# Antibody substitutions at the surface of a bacterial HMA domain

The target was a bacterial HMA domain-containing protein.

Target sequence (residues cited without a prefix): MTGTIQYAVPGMHCGHCERAVKEELAAVAGVSAVDVDLETKLVTVSGDALDDRPLRAAIEAAGYDAA

Starting Fv (heavy chain H: and light chain L:, each numbered sequentially): VH: EVQLQQSGPELVKPGASVKISCKASGYTFTKFAMNWVKQSHGKNLEWIGLILPKLDDTRYNQKFKGKATLTVDKSSRTAYMELLSLTSEDSAVYYCARGRLKLRLGGVWGAGTTVTVSS VL: DIQMTQTTSSLSASLGDRVTISCRASQDVEEILHWYQQKPDGTVNLLIFYADELDSGVPSRFSGSGSGTDYSLTISNLEQEDIATYFCQQSNSNSRTFGGGTKLEIK

Folding the sequences together gives this model.
Amino acid sequence: MTGTIQYAVPGMHCGHCERAVKEELAAVAGVSAVDVDLETKLVTVSGDALDDRPLRAAIEAAGYDAA
Amino acid sequence: EVQLQQSGPELVKPGASVKISCKASGYTFTKFAMNWVKQSHGKNLEWIGLILPKLDDTRYNQKFKGKATLTVDKSSRTAYMELLSLTSEDSAVYYCARGRLKLRLGGVWGAGTTVTVSS
Amino acid sequence: DIQMTQTTSSLSASLGDRVTISCRASQDVEEILHWYQQKPDGTVNLLIFYADELDSGVPSRFSGSGSGTDYSLTISNLEQEDIATYFCQQSNSNSRTFGGGTKLEIK
């Protein structure tokens, strides 16, 4: 039911980066929570029926690459 | 320069449908969400939804599901919104707005398309 | 949906004044909150993004602040061109919602 997908986003360096990634990921269907760890550069997406392709597209739309 | 050019005003009858366009230029079309916003009576703004052109992913405000359909044509860099089963409550100005992205910024709005529904 | 409330629907001020426009969210929006200016001719401009960042080309007399559920836009040294309606908008949820707007008039 609830799933979690984690992405490495090495280009995130500041709080503004975090907000941009959160904003774009929140727009994707099924997303219920986004956790960003600026120390590890990991983005954890929680939600229902998550699809990798639109999530990666959202990170790209925020201006970053997901490894 | 980023520009969003919206189609001209529409006068339509109740029960009809209308499809309005938003042609984008000056940026990579597939990298930015295109949002649509309704403004009623020159005041209240309501977000209708967005489309992510790369994969045609859409997200709708629940209020507008069944009313609005968002599509894109990537080759012409044009976003479309179709409004179905028009009533007088659909009379409004409709804006397209490119999503804010990246640290290199930009909230860009089209000039709006007036839709008038009259019998 | 997250409701955005701008309790002041209109306000009147003099040239050179400093005004503050308030915006309250029904729940924490984590500073994913933007301010827009709509000129009388209908033109919409982004002023502030992520609560406190000025968009490129926006005069420094505009500033934003706030966190959690409470945000504000401050305009110092009002000029004639600042006659507009100001909207806040949140994007921290699956839905994006606007405040009701605050119409600013210069007396």

All structures were computed, and every statement about binding rests on a prediction of the interface, not on a measurement.

## CDR-H2, CDR-H3 and CDR-L3

The first design changed H:leucine 101 to tyrosine in CDR-H3 and L:arginine 96 to lysine in CDR-L3. The pair was predicted to destabilize the complex, so the starting Fv remained the template, the best design so far. H:Leu101 had made no steady contact, and L:Arg96 had only grazed Glu23 and Ala27. The variant could not be placed reliably on the target, and such faint original contacts did not explain why.

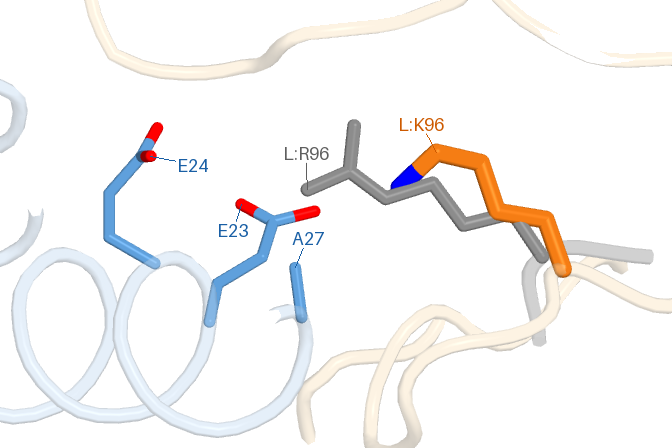
L:arginine 96 to lysine near Glu23, Glu24 and Ala27, with the old side chain gray, the new one orange and target residues blue. In every panel, a dashed line is a polar contact in that particular model; the discussion ignores those that don't recur across predictions.

Design 2 combined H:leucine 55 to isoleucine in CDR-H2 with L:serine 91 to glycine in CDR-L3. This was predicted to stabilize the complex, and it became the template. H:Leu55 had rested against Arg53 and Pro54, whereas isoleucine lay against Arg53 and Ala57 on the same helix. Glycine gave up the serine's hydrogen bond and packing with Glu23, only brushing that residue and Ala26. Elsewhere, H:Leu52 met Ala57, L:Asn94 hydrogen-bonded to the Ala26 backbone, and L:Arg96 formed a salt bridge with Glu24. Removing a side chain may have let CDR-L3 settle differently, though neither substitution was tested alone.

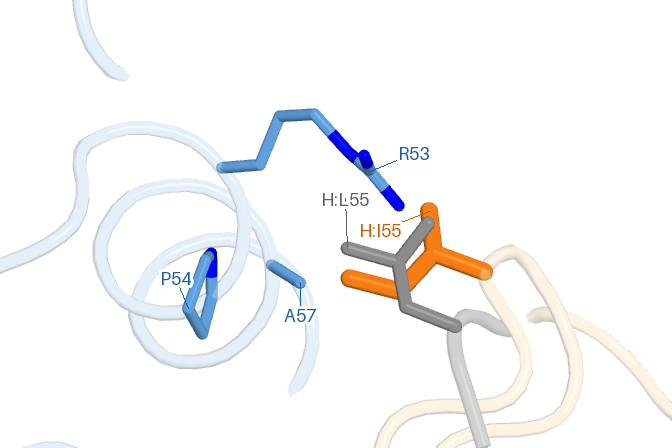
H:leucine 55 to isoleucine beside Arg53, Pro54 and Ala57.

Design 3 carried H:arginine 59 to threonine in CDR-H2, H:leucine 101 to aspartate and L:arginine 96 to phenylalanine. A large destabilization was predicted, and the template was kept. H:Arg59 had lain against Ala27 and Val28, H:Leu101 had skimmed Ala61, Ala62 and Gly63, and L:Arg96 had paired with Glu24. No dependable binding geometry emerged for the variant. Removing positive charges and adding a negative one plausibly suited this glutamate-bearing surface poorly, but the blame could not be divided.

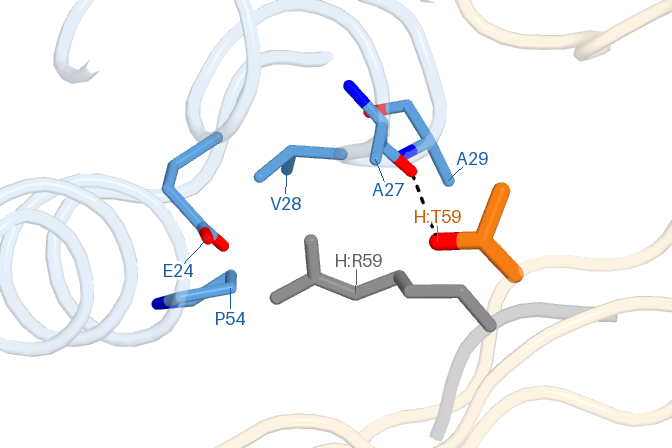
H:arginine 59 to threonine, shown with Ala27, Val28, Ala29 and Pro54.

## CDR-L2 and CDR-H3 along the helices

In design 4, L:tyrosine 50 to aspartate in CDR-L2 was predicted to destabilize the complex severely and was not retained. The tyrosine had covered His16, Arg19 and Ala20 while hydrogen-bonding to Glu23. With aspartate, the Fv's position on the target became uncertain. A short carboxylate would offer little packing surface and could repel Glu23, to which the tyrosine hydroxyl could donate a hydrogen bond.

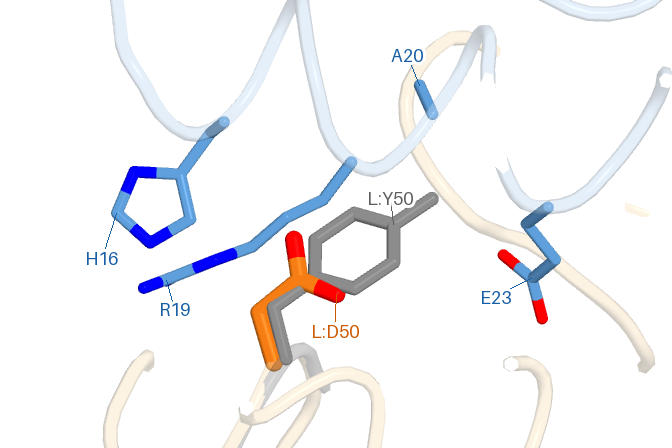
L:tyrosine 50 to aspartate, laid onto the template's pose beside His16, Arg19, Ala20 and Glu23.

Changing H:lysine 102 to arginine in CDR-H3, in design 5, left the predicted stability about the same, and lysine stayed. It had leaned on Gly63, while arginine leaned on neighboring Tyr64. One long cation apparently served as well as another at this loop, where neither made a salt bridge.

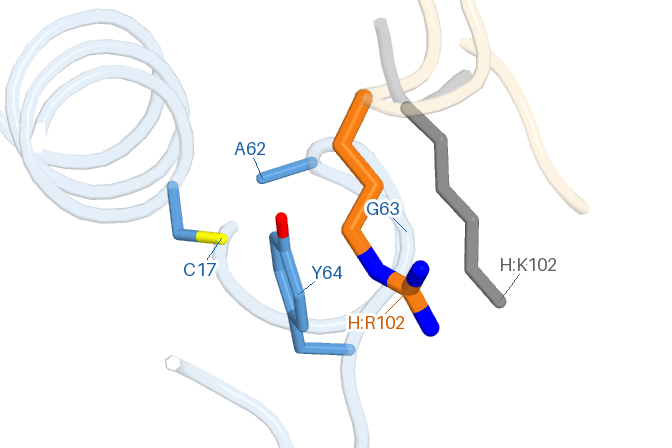
H:lysine 102 to arginine near Ala62, Gly63 and Tyr64.

Design 6 changed H:leucine 101 to arginine, which was predicted to stabilize the complex and gave a new template. Where leucine had hardly reached Ala61 through Gly63, arginine rested against Gly63 and hydrogen-bonded to the Glu60 backbone. Carbonyls near a helix's C-terminal end often lack partners, so a long, positively charged donor probably suited the site. H:Arg59 also gained a hydrogen bond to the Pro54 backbone, and L:Asn94 a main-chain hydrogen bond with Ala26.

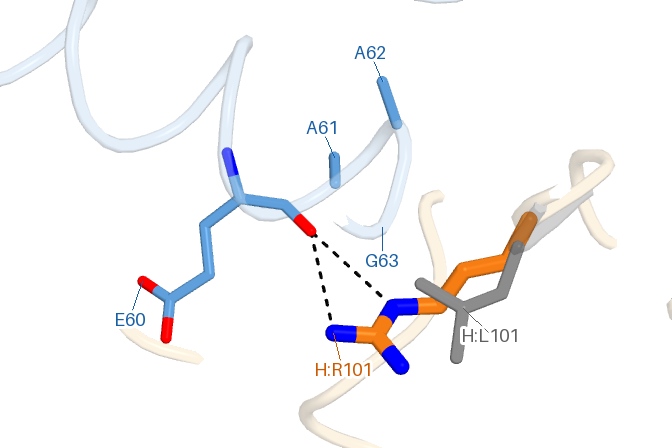
H:leucine 101 to arginine beside Glu60, Ala61, Ala62 and Gly63.

## The Ala26 to Val31 segment and its adjoining helix

Design 7 brought together H:aspartate 57 to tyrosine in CDR-H2, L:aspartate 55 to glutamate in CDR-L2 and L:asparagine 94 to glutamine in CDR-L3. The set was predicted to stabilize the complex, and all three entered the template. H:Asp57 had contacted Pro54; tyrosine kept that contact, added Val28 and hydrogen-bonded to the Ala29 backbone. L:Asn94 had bonded to the backbone of Ala26 and Val28, and the longer glutamine reached Val31 as well, although the bond between the main chains disappeared. L:Glu55, like the aspartate, made no steady contact.

Nearby, H:Ile55 gained Pro54, and H:Arg59 shifted its packing from Ala27 to Ala29 and lost its bond to Pro54. Fuller engagement of the loop's exposed backbone was a likely benefit, but no substitution could be credited individually.

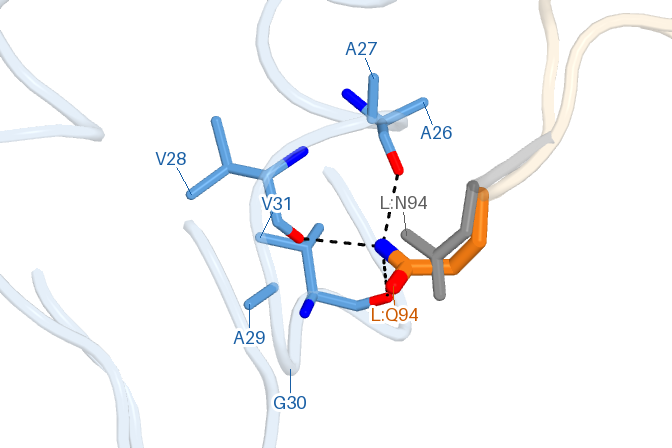
L:asparagine 94 to glutamine against the segment from Ala26 to Val31.

Design 8 applied L:tyrosine 50 to aspartate to this newer template. Again the prediction was a large destabilization, and tyrosine was retained. Its ring had lain over Arg19 and Ala20 with its hydroxyl bonded to Glu23, and the variant again had no reliable placement. The gains elsewhere evidently could not compensate.

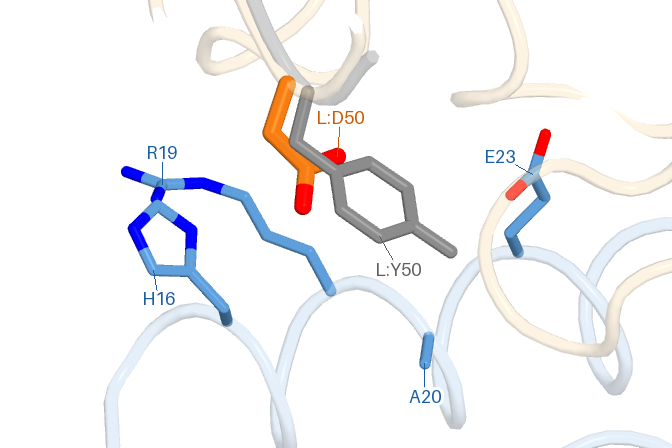
L:tyrosine 50 to aspartate, superimposed on the template's pose near Arg19, Ala20 and Glu23.

Design 9, H:arginine 59 to tryptophan, was predicted to destabilize the complex and was dropped. Arginine had hydrogen-bonded to the Ala27 backbone while lying along Val28 and Ala29. Tryptophan touched Ala27 and Ala29 but lost both the bond and Val28, suggesting that a rigid ring could not replace a flexible donor here.

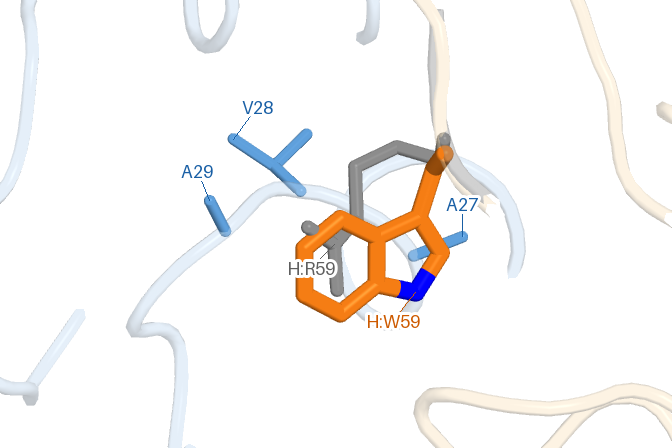
H:arginine 59 to tryptophan beside Ala27, Val28 and Ala29.

## CDR-L3 and neighboring loops

Design 10 paired H:arginine 100 to leucine in CDR-H3 with L:glutamine 94 to arginine. The complex was predicted to be destabilized, leaving the template unchanged. H:Arg100 had only brushed Glu24 and Ala61, and leucine was similarly peripheral. L:Arg94 lost glutamine's hydrogen bonds to Ala26, Val28 and Val31, merely grazing Ala26 and Ala27. New contacts of H:Leu52 with Ala58, H:Arg59 with Ala27 and H:Arg101 with Ala61 apparently did not make up the loss.

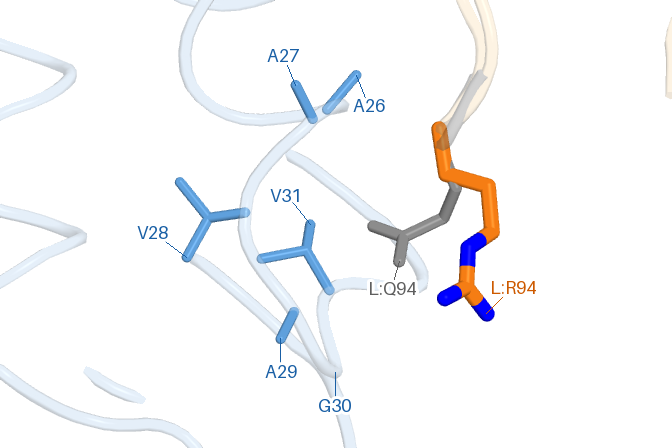
L:glutamine 94 to arginine beside residues Ala26 through Val31.

For design 11, L:serine 93 to valine with L:glutamine 94 to tyrosine, the predicted destabilization was large, and neither was kept. Serine and valine alike made only glancing contact around Ala26. L:Tyr94 rested on Ala27 without any of glutamine's backbone bonds, which seemed the likelier cost. L:Glu31 in CDR-L1 also lost its packing against Arg19.

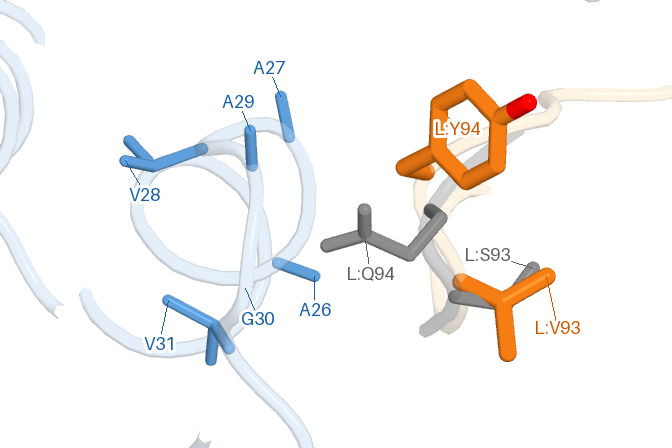
L:glutamine 94 to tyrosine and L:serine 93 to valine, with Ala26 through Val31.

Design 12 changed H:leucine 52 to phenylalanine in CDR-H2, L:glutamine 94 to valine and L:arginine 96 to methionine. It was predicted to destabilize the complex greatly and was set aside. The Fv shifted on the target. H:Phe52 extended leucine's Ala57 contact to Glu60 and Ala61, but L:Val94 traded the backbone bonds for contact with Glu23, and L:Met96 lost the Glu24 salt bridge and found no steady partner. H:Tyr57 left Val28 and Ala29 to bond with Glu24, and H:Arg59 left Ala29. Although H:Lys31 paired with Asp65 and H:Ala33 met Ala61, the lost polar anchors probably mattered more.

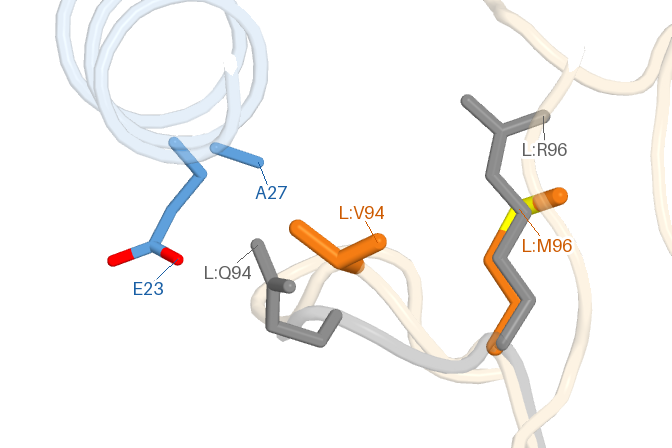
L:glutamine 94 to valine and L:arginine 96 to methionine near Glu23 and Ala27, with the old binder laid onto the new pose.

Design 13 made L:glutamine 94 to arginine alone. This was predicted to destabilize the complex strongly, so glutamine stayed. The bonds to Ala26, Val28 and Val31 again gave way to faint contacts, while H:Arg59 picked up Ala27. Arginine can donate hydrogen bonds, so the site seemed to need the amide's particular reach or its ability also to accept them. The milder result of design 10 hinted that H:Leu100 had softened the loss, though its contacts did not show how.

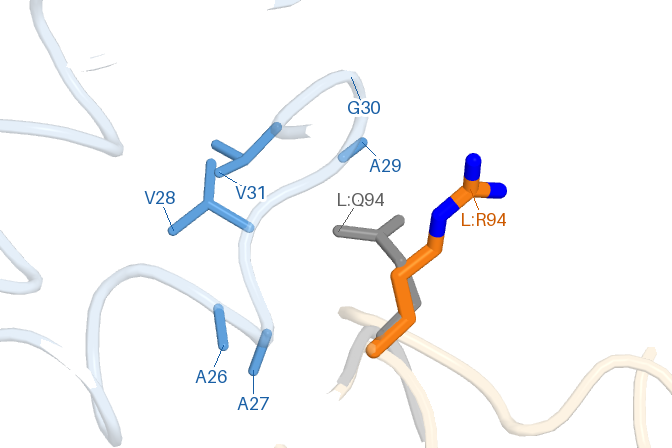
L:glutamine 94 to arginine, with the target's Ala26 to Val31 segment.

With L:arginine 96 to tyrosine, design 14 was predicted to be much less stable, and the template stood. The Glu24 salt bridge was replaced by light touches on Glu23 and Ala27, and H:Arg101 lost its bond to Glu60. H:Arg59 gained Ala27 and L:Tyr50 a backbone hydrogen bond with Arg19, apparently to little benefit. Charge probably mattered, although the lysine-containing first design, made before this salt bridge appeared, left open whether any other cation would serve.

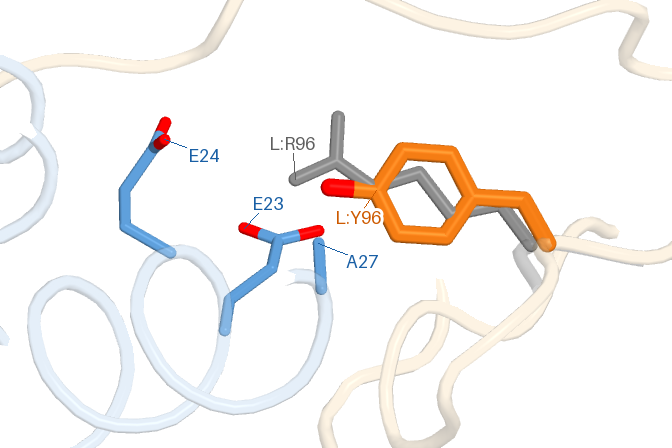
L:arginine 96 to tyrosine near Glu23, Glu24 and Ala27.

Design 15 combined L:glutamate 31 to aspartate with L:glutamine 94 to isoleucine. A large destabilization was predicted, and both were discarded. The shorter L:Asp31 scarcely reached Arg19, losing glutamate's salt bridge and packing. L:Ile94 touched Ala27 and bonded to Ala26 through its main chain, but its side chain could not replace the amide's bonds. H:Arg101 gained Ala61 and L:Arg96 a bond to the Glu23 backbone. Either substitution could have driven the decline.

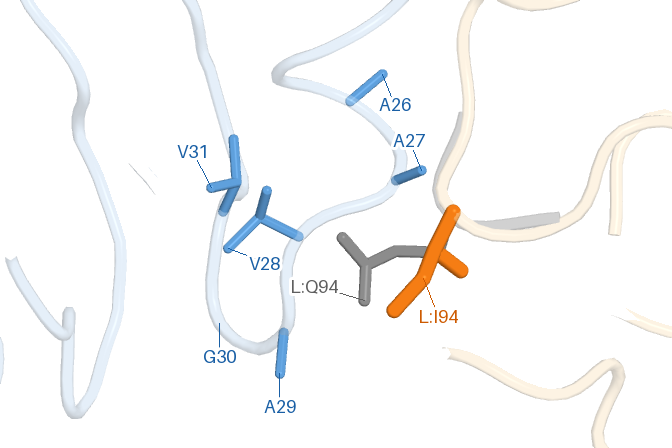
L:glutamine 94 to isoleucine alongside Ala26 through Val31.

## The whole interface

Design 7 was the best overall, with a confidently modelled interface and a complex predicted to be far more stable than the starting one. It differed from the start by H:Ile55, H:Tyr57, H:Arg101, L:Glu55, L:Gly91 and L:Gln94.

Final Fv sequence: VH: EVQLQQSGPELVKPGASVKISCKASGYTFTKFAMNWVKQSHGKNLEWIGLILPKIDYTRYNQKFKGKATLTVDKSSRTAYMELLSLTSEDSAVYYCARGRRKLRLGGVWGAGTTVTVSS VL: DIQMTQTTSSLSASLGDRVTISCRASQDVEEILHWYQQKPDGTVNLLIFYADELESGVPSRFSGSGSGTDYSLTISNLEQEDIATYFCQQGNSQSRTFGGGTKLEIK

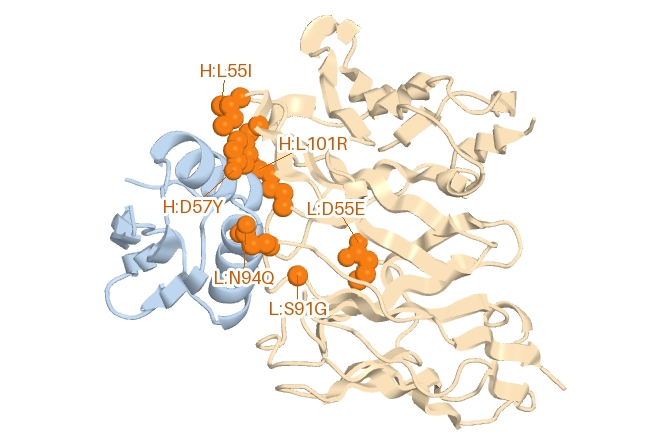
The final complex, with the target pale blue, the binder pale orange and side chains that differ from the start as orange spheres.

Along the helix from His16 to Ala27, the predictions favored an aromatic hydrogen-bond donor at L:Tyr50 for Glu23 and a long cation at L:Arg96 for Glu24. L:Glu31 reached Arg19 where aspartate fell short. L:Glu30 with Lys22, L:His34 with Glu23, L:Glu53 with His16 and the packing of L:Ile32 and H:Leu103 completed this face, but were never varied.

At the following loop, the predictions favored side chains that bond to exposed backbone: L:Gln94, H:Arg59 and H:Tyr57. On the other helix, aliphatic H:Leu52 and H:Ile55 covered the patch around Ala57, H:Lys54 paired with Glu60, and H:Arg101 bonded to its backbone, while H:102 accepted lysine or arginine.

The predictions disfavored aspartate at L:50, tryptophan at H:59 and every tested design that replaced L:Gln94 or L:Arg96. On this surface, extra hydrophobic or aromatic bulk was not predicted to repay the loss of a well-placed hydrogen bond or salt bridge.